Nanobody mutations at the surface of a fish CARD protein

The target is a CARD domain-containing protein from Cyprinoidei, the carps and their relatives, and the sequence here may be just one domain of it. The site is mostly helical with some adjoining loops, and it combines charged side chains with a nonpolar patch.

Target sequence: MQSTNSEYGTPYLTNLKHLLFQSETEFVNTHRDKLIERVSSVMAIADSLKSKDMINGEMYSKVHAAEPREEKMRLLLDALDSGGAAVKAEFCRLLKEKERYLVNELGPHL

Starting nanobody (VHH): QVQLQESGGGLVQAGGSLRLSCAASERISGTLSNGWYRQAPGKEREFVATIYIDGSTYYADSVKGRFTISRDNAKNTVYLQMNSLKPEDTAVYYCAALVRRGNSFVVYWGQGTQVTVSS

Every structure and binding outcome below is computed, and nothing has been measured. Numbering is sequential along each chain, not by an antibody scheme.

At the start, the binder's CDR2 (Y52, I53, D54, Y58) meets target S51, K52, M54, E90 and R93. CDR1 rests L32 against target D53 and M54. CDR3 (L98, R100, F105, V107) reaches target F21, D53, G83, A86 and V87, while framework residues Y37, R45 and W109 cover target L13, L16 and L20. All mutations are in the binder, and each mutant is built on and compared with the baseline, meaning the best design so far.

For the binder carrying D54N+R100V, predicted association is disfavored relative to the starting baseline. Binder D54 hydrogen-bonds to target S51, and binder R100 to the backbone of target D53. Valine cannot make that side-chain bond and asparagine drops a charge, but the mutant cannot be placed reliably, so either could be responsible.

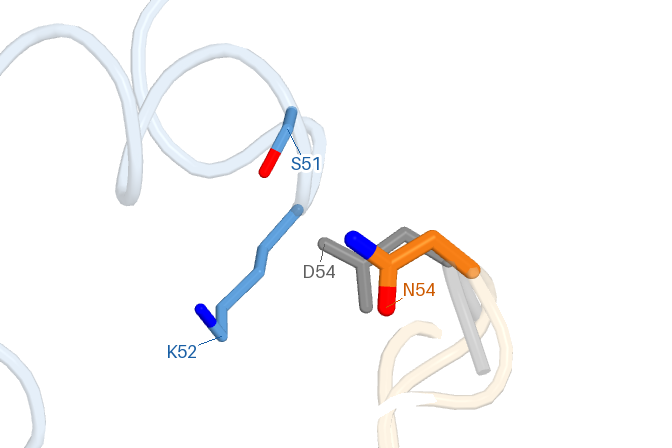
D54N overlaid on the earlier pose near target S51 and K52, with the old side chain gray, the new one orange and target residues blue. Each close-up shows one of several predicted models, with close polar atoms joined by dashes; some don't hold up in repeat predictions, and the text doesn't count them.

Binding-wise, S56D+Y108D is predicted to be greatly improved. In CDR2, S56 only grazes target K52, whereas D56 lies against it and forms salt bridges with target K52 and R93. Position 108 in CDR3 has no lasting contact before or after. The pose shifts, and binder W109 leaves target L16. An acid beside basic residues is the likeliest explanation, though the mutations arrive together. Both carry forward into the new baseline.

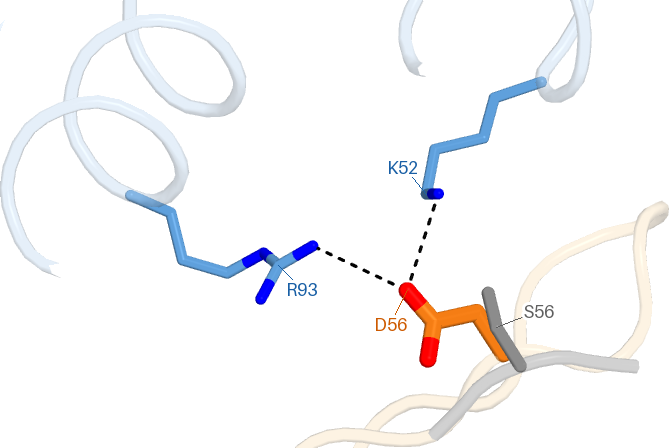
S56D with target K52 and R93.

The D54E+F105Y mutant, set against this baseline, is a far weaker predicted binder. Baseline D54 now has a salt bridge to target K52 alongside its bond to S51, and binder F105 sits on target G83 and V87. No dependable pose emerges for the mutant. A longer acid may overshoot its partners, and a hydroxyl may suit the nonpolar patch poorly.

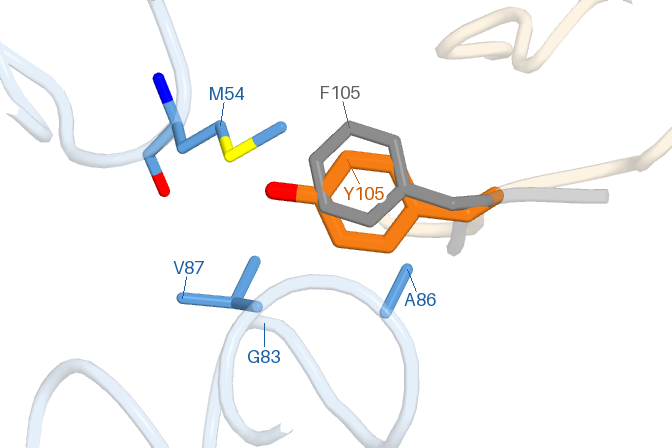
F105Y overlaid on the earlier pose, with target M54, G83, A86 and V87.

With D54N+F105L, modelled association is strongly disfavored. Asparagine cannot keep the salt bridge to target K52, and leucine lacks the flat ring that covers target G83 and V87. Either loss could matter, and the mutant's placement is too uncertain to separate them.

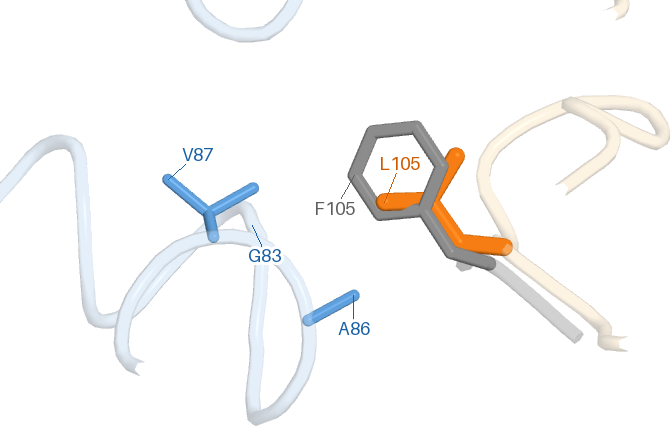
F105L overlaid on the earlier pose, with target G83, A86 and V87.

Predicted binding is badly impaired by Y58Q. Tyrosine and glutamine both lie against target R93, although the pose moves, so the contacts alone don't explain the drop. One possibility is that an aromatic face supports the flat guanidinium group of arginine better than a flexible amide does.

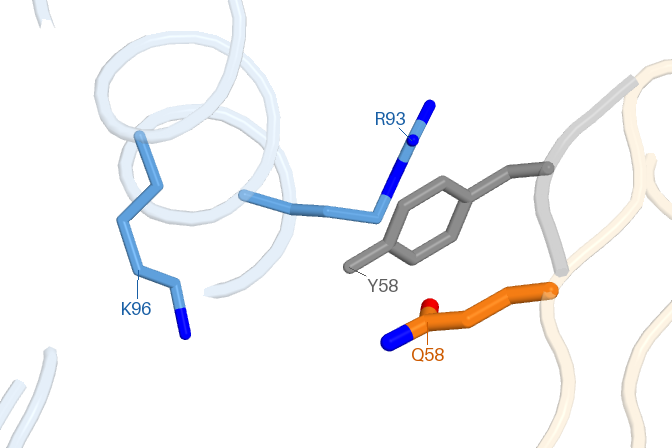
Y58Q with target R93 and K96.

The L32Y mutant is expected to bind far more weakly than the baseline. Leucine nestles against target D53 and M54, and with tyrosine there the complex has no trustworthy arrangement. Since this is a lone mutation, position 32 is responsible, probably because the space is too tight for a ring.

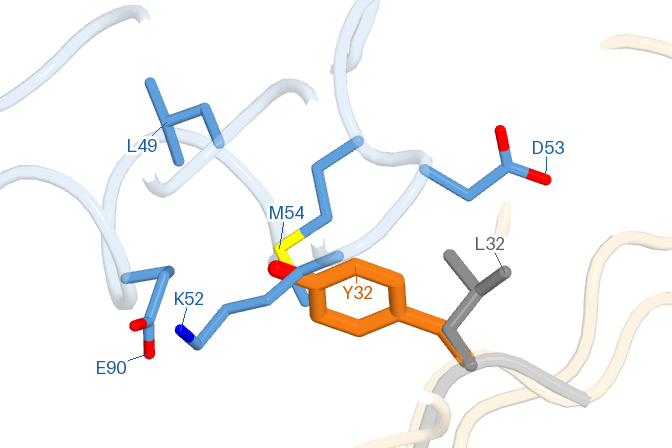
L32Y overlaid on the earlier pose, with target L49, K52, D53, M54 and E90.

For the binder carrying Y52E, computed association is heavily disfavored. Binder Y52 lies against target K52, M54 and E90 and hydrogen-bonds to E90 and R93, while the mutant finds no convincing fit. An acid might look attractive near lysine and arginine, but it gives up the ring and the hydroxyl donor, and may be repelled by target E90.

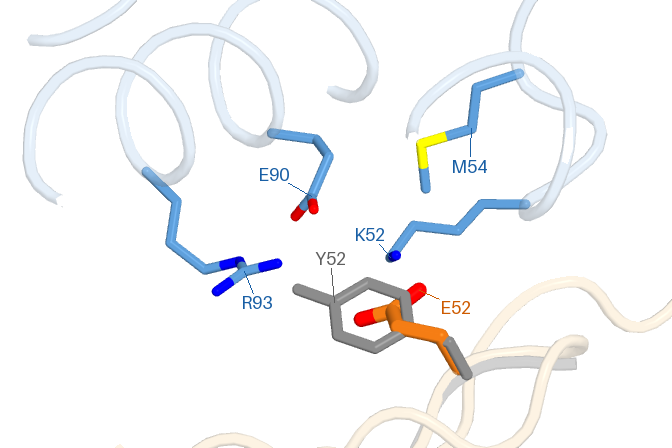
Y52E overlaid on the earlier pose, with target K52, M54, E90 and R93.

In predicted binding, D54L+D56E is severely impaired. Leucine can reproduce neither the hydrogen bond to target S51 nor the salt bridge to target K52. Glutamate at 56 keeps the charge that pairs with target K52 and R93 but holds it farther out. With the mutant's pose unresolved, neither mutation can be singled out.

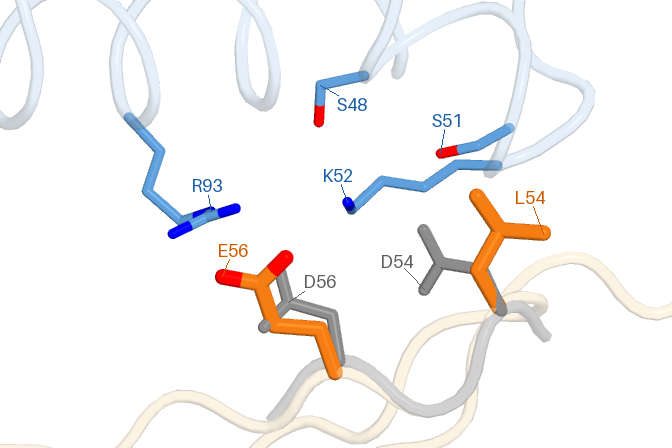
D54L+D56E overlaid on the earlier pose, with target S48, S51, K52 and R93.

Against the baseline, F105T is a much weaker binder in the prediction. Phenylalanine covers target G83 and V87, and the threonine mutant has no well-defined binding mode. Glycine leaves an open spot on a helix where a broad ring can lie, and a short, polar side chain probably cannot fill it.

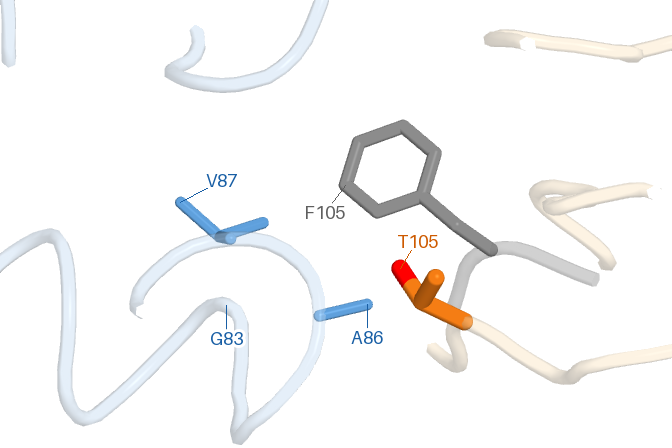
F105T with target G83, A86 and V87.

With Y58F+L98Y, association is predicted to be far less favorable. In the baseline, binder Y58 leans on target R93 and binder L98 on target A86. The mutant cannot be positioned with any certainty, so the cost could come from the missing hydroxyl at 58, the added bulk at 98, or both.

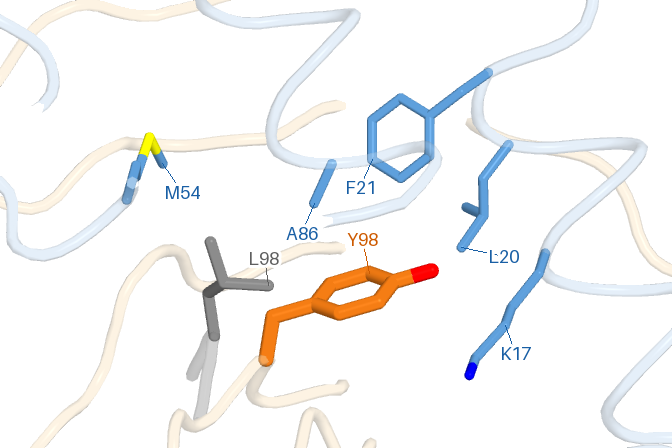
L98Y with target K17, L20, F21, M54 and A86.

Modelled binding of L32W+Y52Q is greatly impaired. A very large ring replaces the leucine beside target D53 and M54, and a shorter amide replaces the tyrosine that bonds to target E90 and R93. The new contacts are uncertain, but both positions have already proved sensitive alone, so both may contribute.

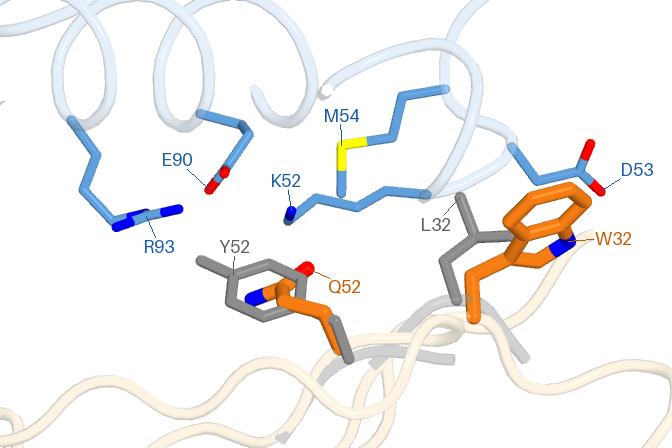
L32W+Y52Q overlaid on the earlier pose, with target K52, D53, M54, E90 and R93.

The L32V mutant, set against the baseline, is a stronger predicted binder. Valine keeps the contacts with target D53 and M54, while binder Y52 loses touch with M54, which doesn't obviously explain a gain. Given the tyrosine and tryptophan results, a compact side chain may simply sit more comfortably here. L32V joins S56D+Y108D in the baseline.

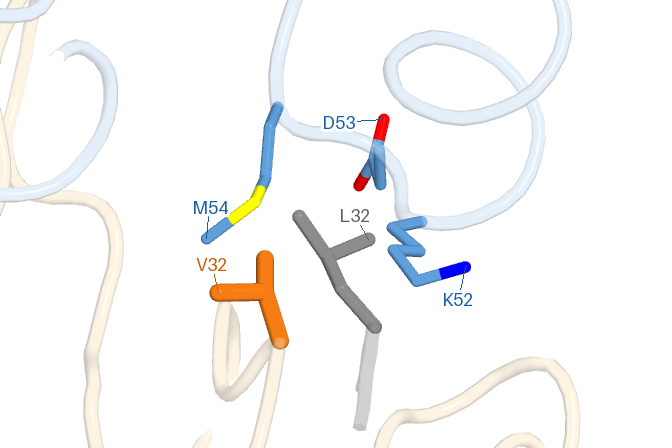
L32V with target K52, D53 and M54.

For the binder carrying Y52L, predicted association is strongly disfavored relative to the updated baseline. Tyrosine contacts target K52, E90 and R93, hydrogen-bonding to the latter two, and the leucine mutant settles into no reliable pose. Neither an acid nor a plain hydrophobe substitutes, suggesting that this spot needs the ring and hydroxyl together.

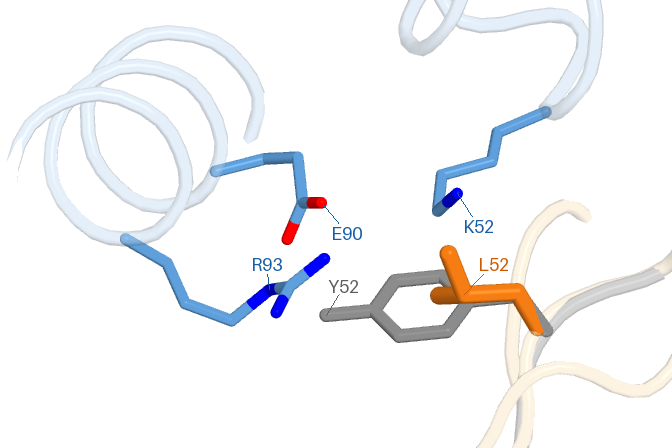
Y52L overlaid on the earlier pose, with target K52, E90 and R93.

Binding-wise, D56Y is predicted to be impaired. In the current baseline D56 forms a salt bridge with target K52, whereas tyrosine only brushes target K52, R93 and E97. Packing also lapses between binder Y52 and target R93, binder D54 and target K52, and binder F105 and target A86. This supports the idea that the acid at 56 contributed to the earlier gain.

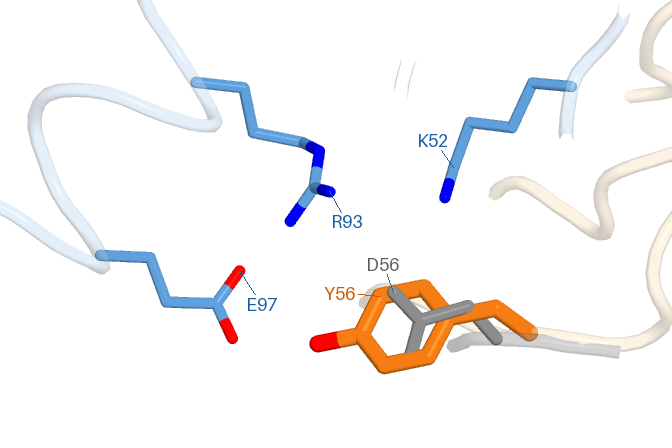
D56Y with target K52, R93 and E97.

The S104T mutant is computed to bind about as well as the baseline. This CDR3 serine skims target G83, and threonine hydrogen-bonds to that residue's backbone. The pose adjusts, with binder Y52 regaining target M54 and binder F105 losing target A86. The gains and losses may cancel, so a new hydrogen bond need not mean a better design. The baseline keeps S104.

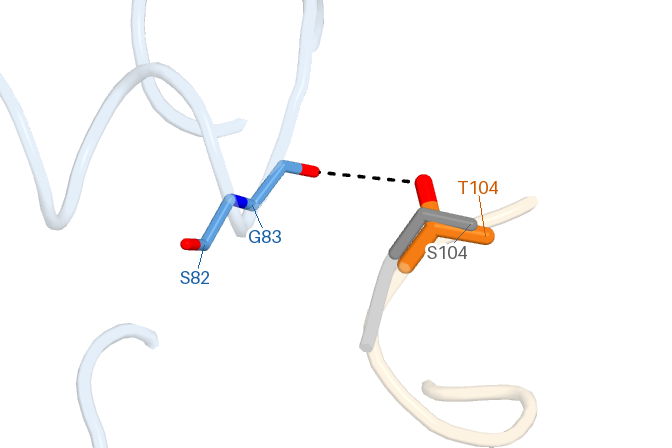
S104T with target S82 and G83.

With I53Q+D54E, modelled association is sharply disfavored. Binder I53 rests on target K52 and D53, next to where binder D54 engages target S51 and K52. The mutant's geometry is undetermined. Both mutants containing D54E fare poorly, hinting that length matters as well as charge, but losing the nonpolar isoleucine could also explain this one.

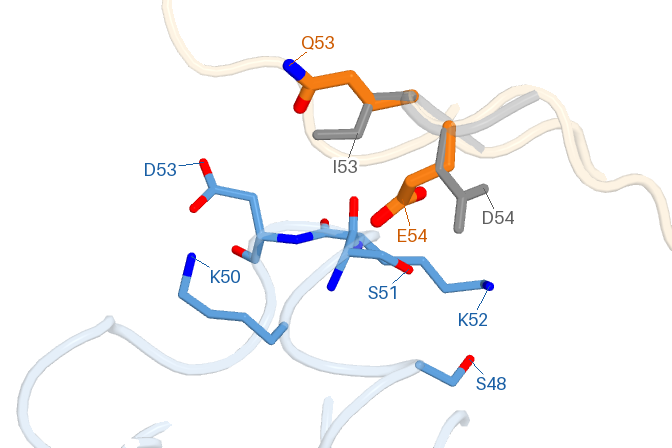
I53Q+D54E overlaid on the earlier pose, with target S48, K50, S51, K52 and D53.

Predicted binding of V32F+S104T is severely impaired. The baseline has V32 against target D53 and M54 and S104 just reaching target G83, while the mutant yields no credible complex. Because S104T alone is roughly neutral, V32F is the likely cause, consistent with aromatic rings crowding position 32.

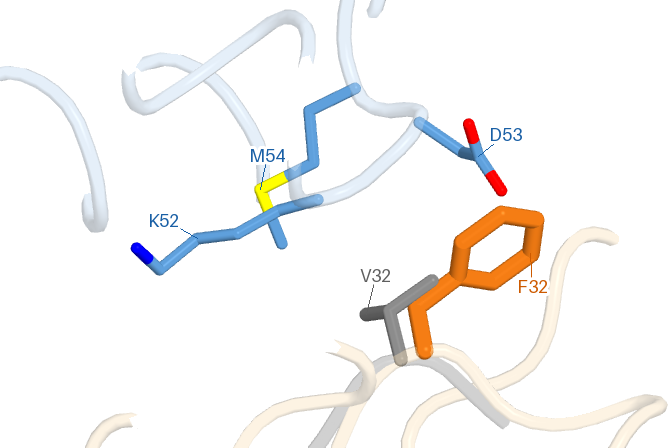
V32F with target K52, D53 and M54.

Compared with the baseline, S104V+F105L is a far weaker predicted binder. Binder V104 makes only glancing contact with target S82 and G83. Binder L105 keeps target V87, reaches M54 and forms a backbone-to-backbone hydrogen bond with G83, but loses the ring's packing against G83 and A86. As the pose shifts, binder Y52 trades packing with target R93 for M54, binder D54 stops packing against target K52, and binder R100 loses a salt bridge to target D53. The pair seems to unsettle the interface well beyond CDR3.

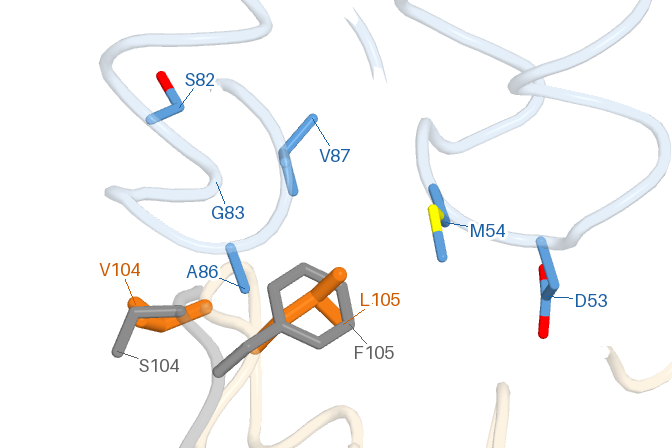
S104V+F105L with target D53, M54, S82, G83, A86 and V87.

For the binder carrying D54P+Y58A, predicted association is heavily disfavored relative to the baseline. Binder D54 hydrogen-bonds to target S51 and forms a salt bridge with target K52, while binder Y58 rests against target R93. Proline can supply neither polar interaction and may distort the CDR2 loop, and alanine is probably too short to reach the arginine. How the mutant would sit on the target is unclear, and either mutation or both could account for the loss.

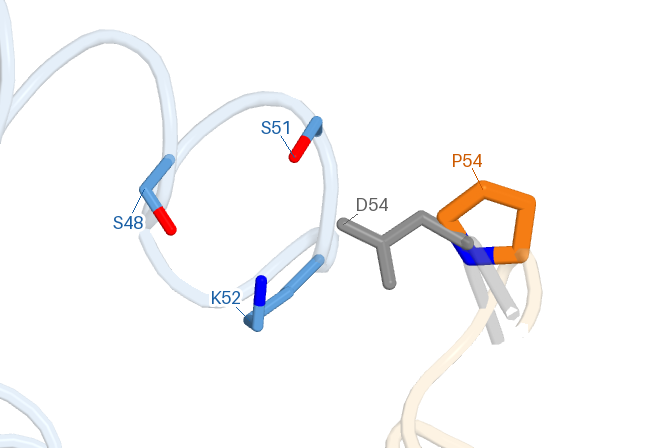
D54P overlaid on the earlier pose, with target S48, S51 and K52.

The best design overall is L32V+S56D+Y108D, which has a confidently modelled interface and is predicted to bind far better than the start.

Final sequence: QVQLQESGGGLVQAGGSLRLSCAASERISGTVSNGWYRQAPGKEREFVATIYIDGDTYYADSVKGRFTISRDNAKNTVYLQMNSLKPEDTAVYYCAALVRRGNSFVVDWGQGTQVTVSS

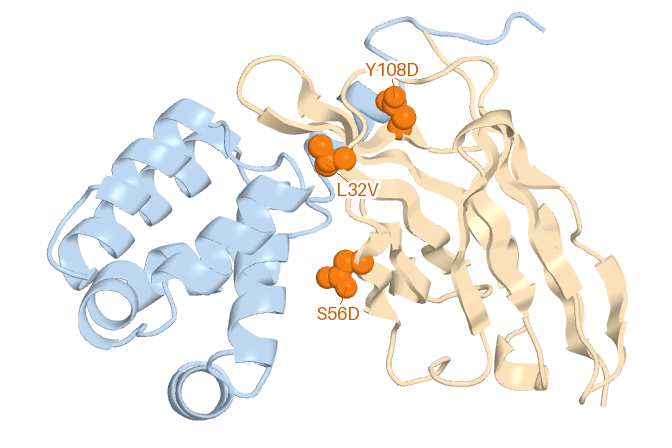
The whole final complex, with the target pale blue, the binder pale orange and the side chains that differ from the start as orange spheres.

For this target, the predictions favor a CDR2 that matches the charged patch. That means short acids at binder 54 and 56 for target K52, a tyrosine at 52 to hydrogen-bond with target E90 and R93, and another tyrosine at 58 against R93. The case for D54 is less direct, since it is never mutated alone. The predictions also favor a compact hydrophobe at binder 32 against target D53 and M54, with valine the best tried, and phenylalanine at binder 105 over target G83, A86 and V87.

Around that core, binder I53 meets target K52 and D53, binder L98 meets target A86, binder R100 pairs with target D53, and framework Y37 and W109 cover target L20, though none is tested individually. Binder 104 accepts serine or threonine, and binder D108 has no demonstrated role. What the predictions disfavor is an aromatic ring at 32, replacing the ring-bearing residues at 52, 58 or 105, and designs that neutralize or lengthen the acids facing target K52.